The target was a putative polyhydroxyalkanoate system protein from Oxalobacteraceae.

Target sequence: MADISITQQHSLSPDAARSAAQKVADKLAGEYGLHCKWEGNVLRFDRSGVEGSLALHERQAALRIKLGFLMSAFASTIEQKVAESMRKVFTGP

Starting nanobody, numbered sequentially along the chain: QLQLVESGGGLVQAGGSMRLSCAASRNIDYVLMGWHRQAPGKQRELVAKILKDLTQYADSVKGRFTISRDNTKNTVYLQMNSLKVEDTAVYYCAASPDLFGPPYWGQGTQVTVSS

Modelled complex:
């Protein structure tokens, strides 16, 4: 039982922000086998033991991840990796 | 259905090194893989686990053991360095493709560390 919350500031247009979010989602899906689905401006993702969302706002992207018991030991590492990914795609290389 | 076959165990002197292998019958790319051990008369305990590049170790083996994997061979390794007599146990490979269900277990490989 671990919760990860990351807020990433951005100045991207709506279309660019959606593309950036998709890049984060593709990386998470490729690394952890997540299933991803858009619900409006919120990208939801899950697999056994992991669920979360990436919500797009006008000037920020808010990520939340809940980790089940077997995954909670990885929380600190996952937070670091995801925060770096978000920084890269929402603010450029 | 997932089958696991451990290999690489045997007899080694204290201070020595040994590498265990665990071959899986199918792709392990998104599978939580682990090594556990059970010494005579003791409960089975976690040694190390890995998901992609995420790793976790028991405190008793940190700095001495390294878990790794080769997805092209569907194989997980346990490199054991600076072995101690206390590391003597049957080592089991475990796979958890569905974290809500029970893990799949291999049959185990004996590691014996002599002084």
């Amino acid at each position: 039982m671990a919760d990860i919350s990351i807020t990433q500031q951005h100045s991207l247009s709506p279309d660019a922000a959606r593309s950036a979010a998709q890049k984060v989602a593709d990386k998470l899906a490729g690394e952890y086998g997540l299933h991803c689905k858009w619900e409006g401006n919120v990208l939801r993702f899950d697999r056994s033991g992991v669920e979360g969302s990436l919500a797009l706002h006008e000037r920020q992207a808010a990520l939340r991840i809940k980790l089940g018991f077997l995954m909670s030991a990885f929380a600190s590492t996952i937070e670091q990796k995801v925060a770096e990914s978000m920084r890269k795609v929402f603010t450029g290389p | 259905q997932l089958q696991l076959v451990e290999s690489g165990g045997g007899l080694v002197q204290a201070g020595g090194s040994m590498r265990l292998s665990c071959a899986a019958s199918r792709n392990i790319d998104y599978v939580l893989m682990g090594w556990h051990r059970q010494a005579p008369g003791k409960q089975r305990e976690l040694v190390a686990k890995i998901l992609k590049d995420l790793t976790q170790y028991a405190d008793s083996v940190k700095g001495r053991f390294t878990i790794s994997r080769d997805n092209t061979k569907n194989t997980v390794y346990l490199q054991m360095n600076s072995l101690k007599v206390e590391d003597t146990a049957v080592y089991y490979c475990a796979a958890s493709p569905d974290l809500f269900g029970p893990p799949y277990w291999g049959q185990g490989t004996q590691v014996t560390v002599s002084s």

None of these binders was made or tested, so every structure and binding effect described here is a prediction.

The first step was Y30H + D53Q. In the binder's CDR1, Tyr30 had lain against target Glu31, Tyr32 and Gly33 and hydrogen-bonded to Arg47 and the Gly30 backbone, while Asp53 in CDR2 had formed a salt bridge with target Lys81. The variant scored below the starting design and could not be placed reliably on the target. A shorter ring or the lost charge could have been responsible.

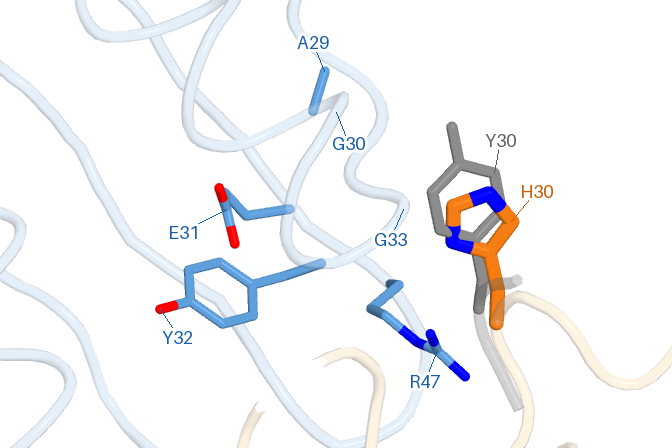
Y30H near target Gly30 to Gly33 and Arg47, with the old side chain gray, the new one orange and target residues blue. The close-ups each come from a single predicted structure, whose polar contacts are dashed; the description keeps to bonds found in a majority of the models.

L51F + L54F enlarged two CDR2 leucines. Leu51 had touched target Met71, and Leu54 had sat among the helical residues Tyr32, Phe74, Thr77 and Ile78. This was a poorer predicted binder than the start, with no dependable pose. Both sites stayed hydrophobic, so size or shape was the likelier problem.

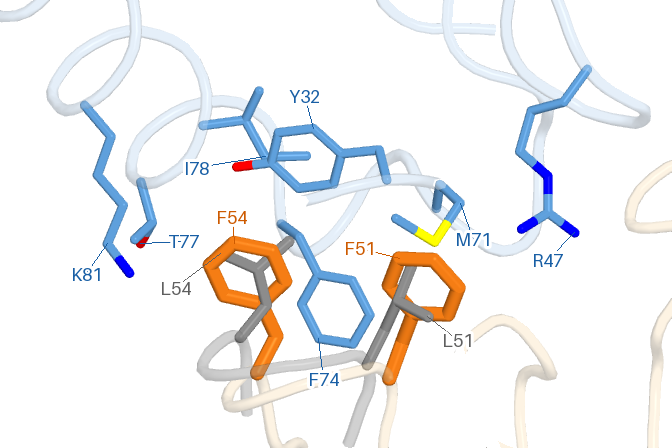
L51F + L54F among target Tyr32, Met71, Phe74 and Ile78.

Q56H replaced a CDR2 glutamine that had rested on target Ala73. It ranked better and became the current lead. Histidine kept that contact and also reached Phe74, probably because a flat ring covered this nonpolar helical surface better than a flexible amide.

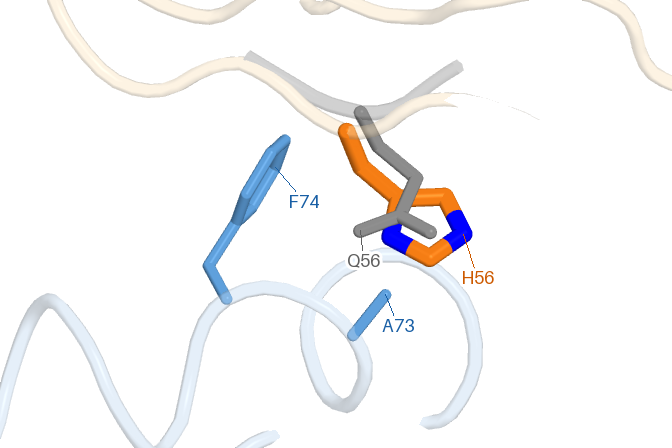
Q56H beside target Ala73 and Phe74.

Next came L32I + K52G. Leu32 in CDR1 had leaned on target Leu70 and Phe74, and Lys52 in CDR2 on target Glu31. The pair was inferior by the score, and its binding geometry was uncertain. Isoleucine branches closer to the backbone and may have fitted less well, though its effect was not separated from the glycine's.

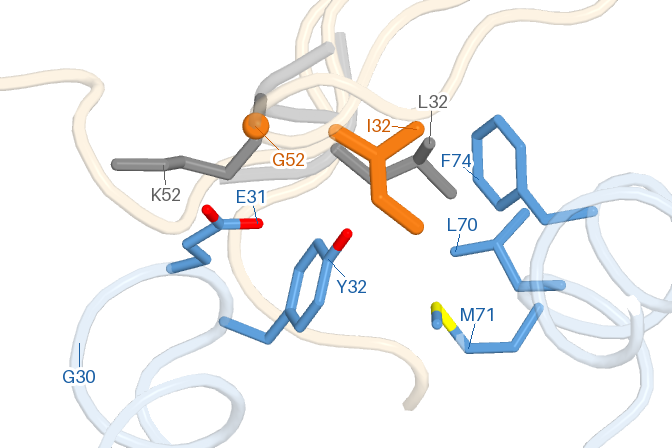
L32I + K52G with target Glu31, Leu70 and Phe74.

L54H changed the leucine surrounded by target Tyr32, Phe74, Thr77, Ile78 and, in the current lead, Lys81. The substitution was predicted to destabilize the complex severely. No trustworthy pose emerged, but burying a polar ring in this largely hydrophobic patch would plausibly cost hydrogen bonds to water without replacing them.

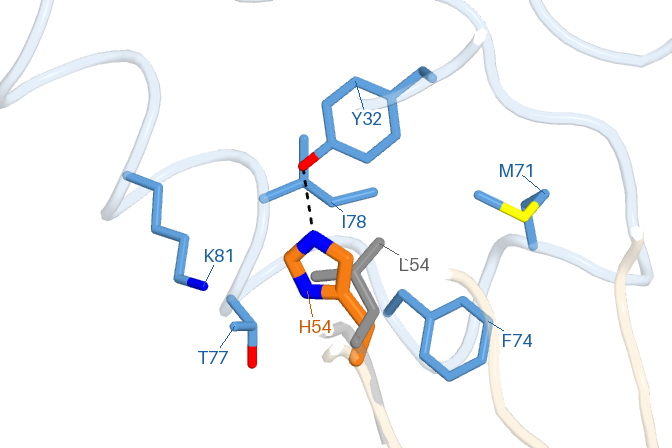
L54H amid target Tyr32, Phe74, Thr77, Ile78 and Lys81.

In L51G + P97I, the leucine had contacted target Met71, and the CDR3 proline had made a backbone hydrogen bond to target Arg47. The variant ranked far worse, and its contacts could not be assigned. Glycine may have left a gap over the methionine, or CDR3 may have loosened without its proline.

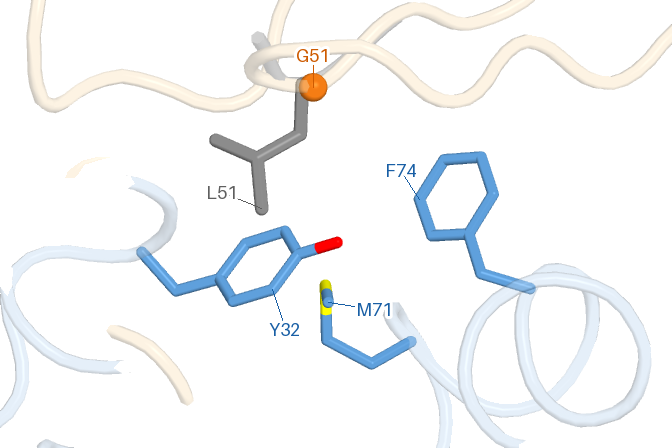
L51G laid onto the earlier design's pose, near target Tyr32, Met71 and Phe74.

D53W put tryptophan in place of the aspartate that had paired with target Lys81 while lying near the like-charged Glu31. It scored far below the current lead and gave no reliable model. The salt bridge apparently outweighed any repulsion from Glu31, although the bulk of the indole could also have hurt.

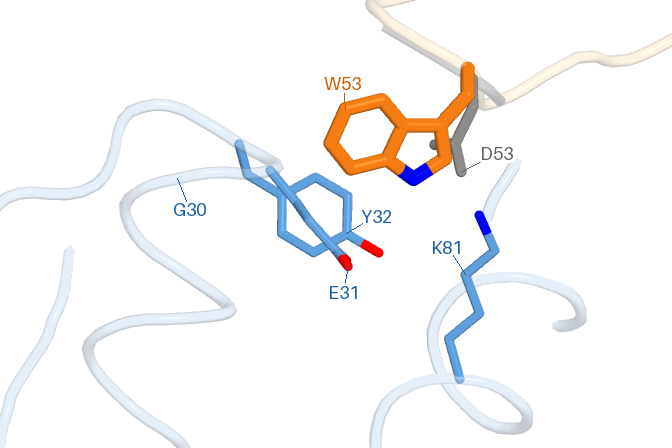
D53W near target Glu31, Tyr32 and Lys81.

The following step was I50M + D98L. Ile50 in CDR2 had only grazed target Phe74, and Asp98 in CDR3 had bonded through its backbone to target Ser48. The ranking was essentially unchanged, and the current lead was kept. Met50 and Leu98 reproduced the old contacts, as might be expected for a marginal touch and a main-chain bond.

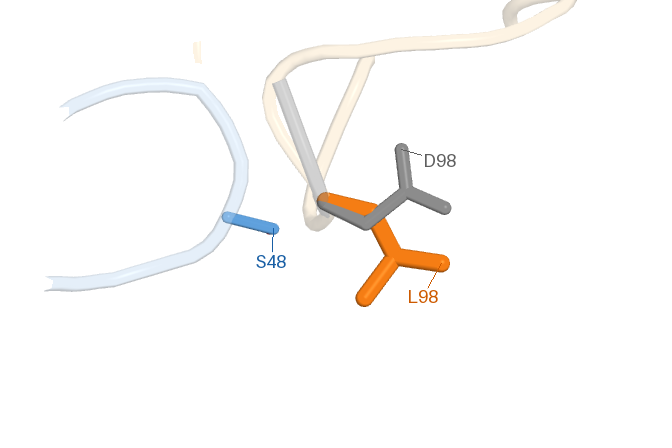
D98L beside target Ser48.

D29R + K52G altered Asp29 in CDR1, which had no consistent partner, and Lys52, which had lain against target Glu31. The result was superior by the score, and both substitutions were carried forward. Arg29 hydrogen-bonded to the backbone of target Gly30, Gly52 made no lasting contact, and binder Asp53 gained a hydrogen bond to target Tyr32. Either the arginine's reach or a turn relaxed by glycine could have helped. The tolerance of K52G here also cast suspicion on L32I in the earlier pair.

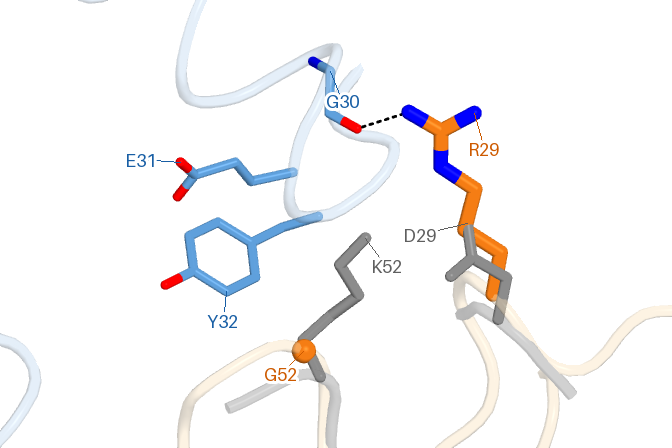
D29R + K52G with target Gly30, Glu31 and Tyr32.

K49W + L99Y introduced two aromatics. Lys49 in CDR2 had hydrogen-bonded to the backbone of target Leu70 and lain along Phe74, while Leu99 in CDR3 had touched target Arg47 and Met71. This was a far poorer predicted binder, without a settled pose. Tryptophan probably could not mimic the lysine's slender reach to the backbone, and either ring might have crowded the interface.

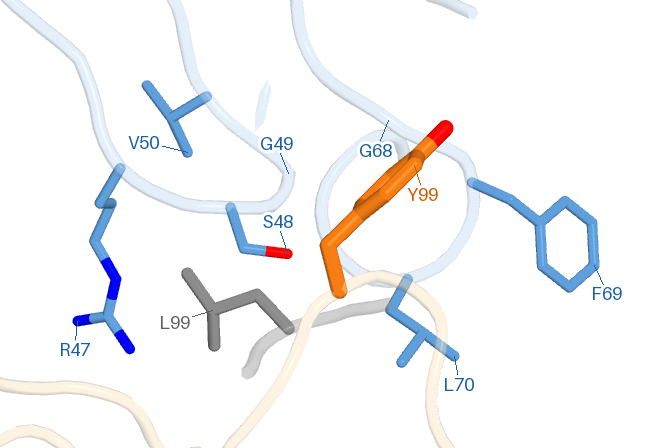
L99Y laid onto the earlier design's pose, near target Arg47 to Val50 and Leu70.

I50T + D53Y combined a change at the light contact with target Phe74 and one at the aspartate that now bonded to target Tyr32 and Lys81. The variant ranked worse. Thr50 still skimmed Phe74, whereas Tyr53 rested on Glu31 and made neither polar interaction, which was the likely cost.

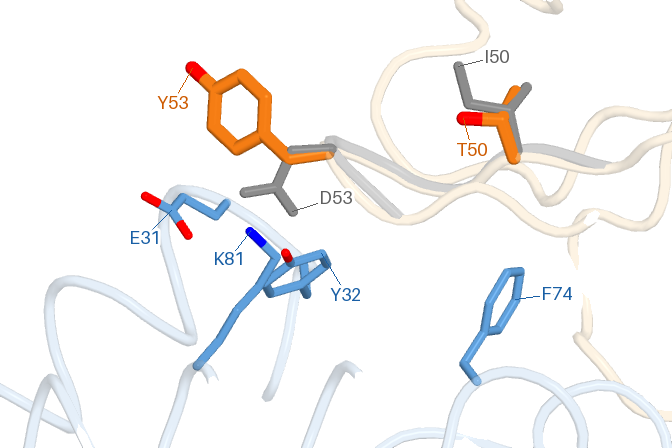
I50T + D53Y with target Glu31, Tyr32, Phe74 and Lys81.

L51F + L99I replaced two leucines that had shared target Met71, with Leu99 also touching Arg47. It scored far below the current lead. Phe51 spread across target Tyr32, Arg47, Met71 and Phe74, while Ile99 moved to Ser48, Gly49 and Leu70, and its CDR3 neighbors rearranged around Ser48. The larger ring may have displaced CDR3, or isoleucine may have fitted poorly by itself.

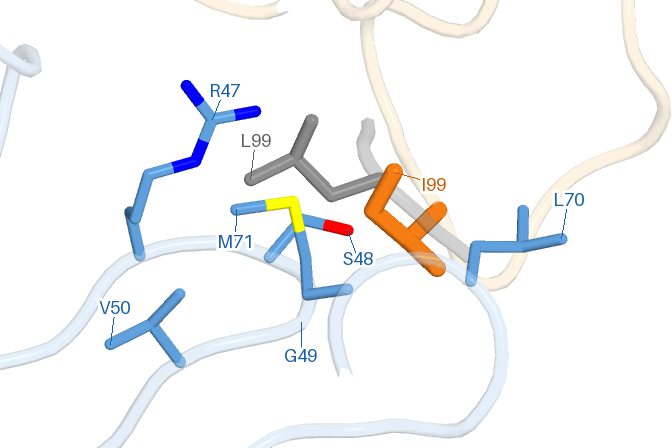
L99I near target Arg47 to Val50, Leu70 and Met71.

Then came T55L + F100D. Thr55 in CDR2 had only brushed target Phe74, as Phe100 in CDR3 had brushed target Ser48 and Leu70. The pair was predicted to stabilize the complex and joined the current lead. Leu55 remained peripheral, but Asp100 settled against Ser48 and hydrogen-bonded to the Gly49 backbone, and the binder's backbone bond to Ser48 passed from Asp98 to Leu99. A small polar residue plausibly suited this target loop, although neither substitution was tried alone.

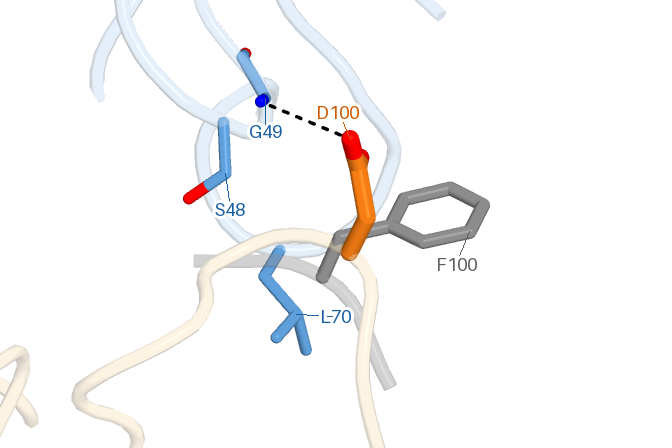
F100D beside target Ser48, Gly49 and Leu70.

L99N changed the leucine that now touched target Arg47, Ser48 and Met71. The variant was inferior by the score. Asn99 kept Ser48 but shifted toward Gly49, Gly68 and Leu70, bonding to the Leu70 backbone, while binder Pro97 and Asp100 lost their hydrogen bonds to the target. The new bond apparently did not repay the lost hydrophobic contact and the disturbance of CDR3.

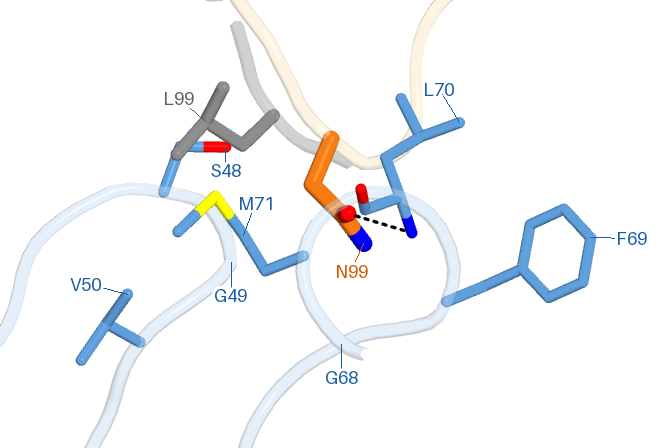
L99N among target Ser48, Gly49, Gly68 and Leu70.

L32W enlarged the CDR1 leucine seated on target Leu70 and Phe74. It ranked far worse, and no convincing complex was modelled. The indole was probably too large for a space that leucine already filled.

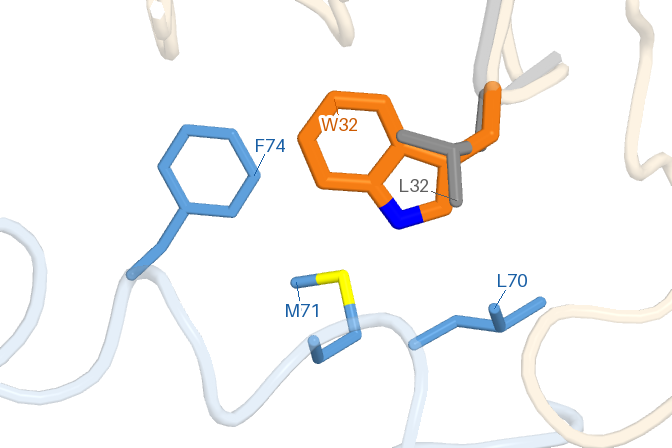
L32W with target Leu70, Met71 and Phe74.

In Y30F + L99S, the tyrosine had donated a hydrogen bond to the backbone of target Gly30, and the leucine had contacted target Arg47, Ser48 and Met71. The result was a poorer predicted binder. Phe30 preserved the ring contacts but lacked the hydroxyl for that bond, and Ser99 scarcely reached Ser48. Binder Pro97 and Asp100 lost their bonds as they had with L99N, suggesting that Leu99 helped position CDR3.

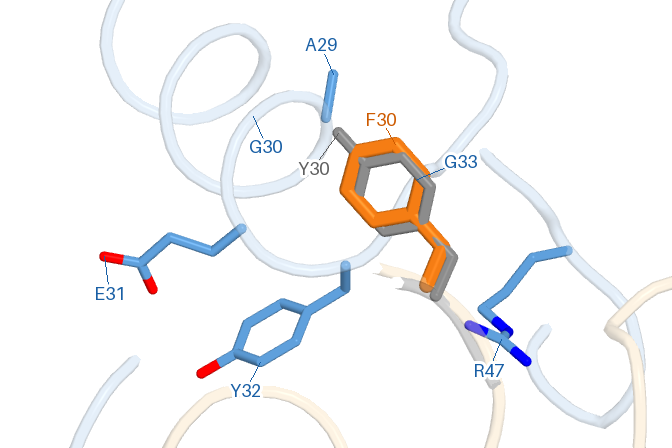
Y30F near target Gly30 to Gly33 and Arg47.

D53W + D100Y exchanged two aspartates, the first bonded to target Tyr32 and Lys81 and the second to the backbone of target Gly49. A large destabilization of the complex was predicted. Tyr100 retained the contacts of Asp100, but Trp53 made only glancing ones, and binder Pro97 and Leu99 let go of target Arg47. Given its earlier result alone, D53W was the likelier cause.

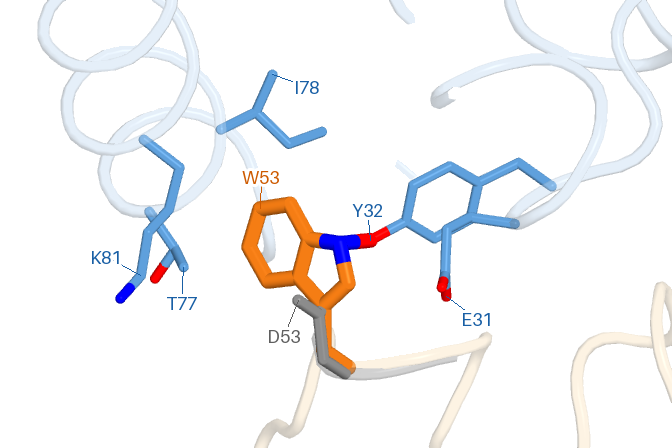
D53W with target Glu31, Tyr32, Thr77, Ile78 and Lys81.

L99F placed a ring where leucine had met target Arg47, Ser48 and Met71. It scored below the current lead. Phe99 kept all those partners and added Val50, so the contacts did not explain the result.

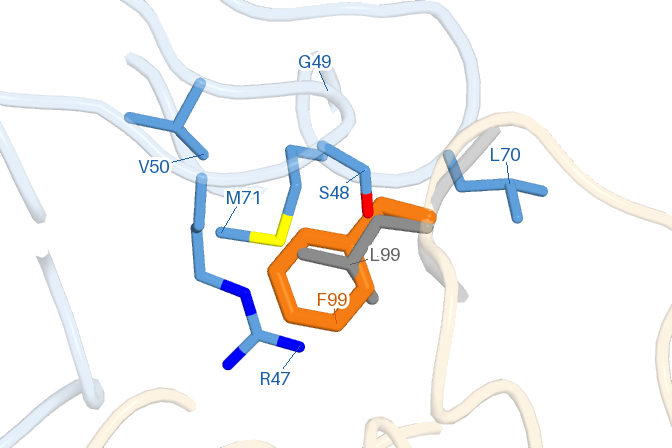
L99F among target Arg47, Ser48, Val50 and Met71.

K49M + L99H changed that same leucine along with the lysine that had bonded to the backbone of target Leu70 and touched Phe74. The variant was far inferior by the score. Met49 lay against both residues but could not donate the hydrogen bond. His99 bonded to target Arg47, and binder Asp100 switched its bond from Gly49 to Ser48. Losing the lysine's amine or putting a polar ring against Met71 may have outweighed the new bonds.

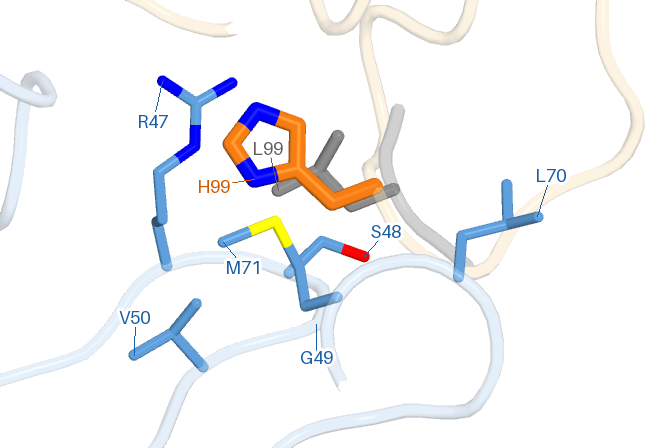
L99H near target Arg47, Ser48, Gly49 and Met71.

The best design overall carried D29R + K52G + T55L + Q56H + F100D. It ranked far better than the start, and its interface was modelled with confidence.

Final sequence: QLQLVESGGGLVQAGGSMRLSCAASRNIRYVLMGWHRQAPGKQRELVAKILGDLLHYADSVKGRFTISRDNTKNTVYLQMNSLKVEDTAVYYCAASPDLDGPPYWGQGTQVTVSS

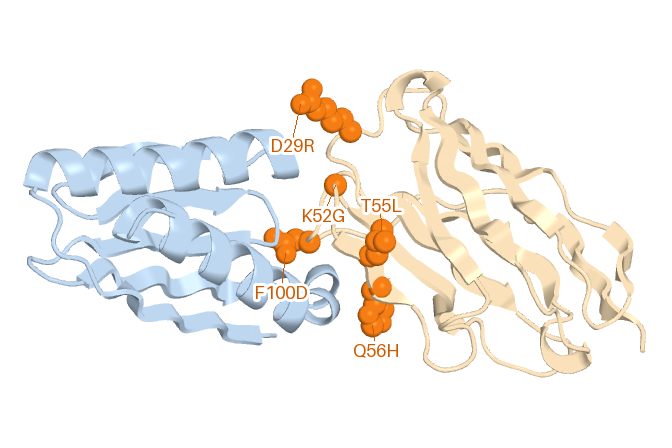
The whole final complex, with the target pale blue, the binder pale orange and side chains that differ from the start as orange spheres.

Taken together, the predictions favored medium-sized hydrophobic side chains against the target's helices: binder Leu32 on Leu70 and Phe74, Leu51 and Leu99 on Met71, and Leu54 among Tyr32, Phe74 and Ile78. Single substitutions supported leucine at positions 32, 54 and 99, whereas the case for position 51 rested on pairs. At the edge of this patch, histidine was preferred to glutamine at position 56.

Around that core they favored well-placed polar groups, most clearly binder Asp53 facing target Lys81 and Tyr32. Binder Tyr30, Lys49 and Asp100 each hydrogen-bonded to the target backbone, though they were only varied in pairs. Arg29 with Gly52, and Leu55 with Asp100, were favored as combinations, but the Arg29 bond did not persist in the final model. Positions 50 and 98 tolerated methionine and leucine. The changes to avoid, by these predictions, were swapping the core leucines for aromatic or polar residues and giving up the acid at position 53, even where the replacement offered new contacts.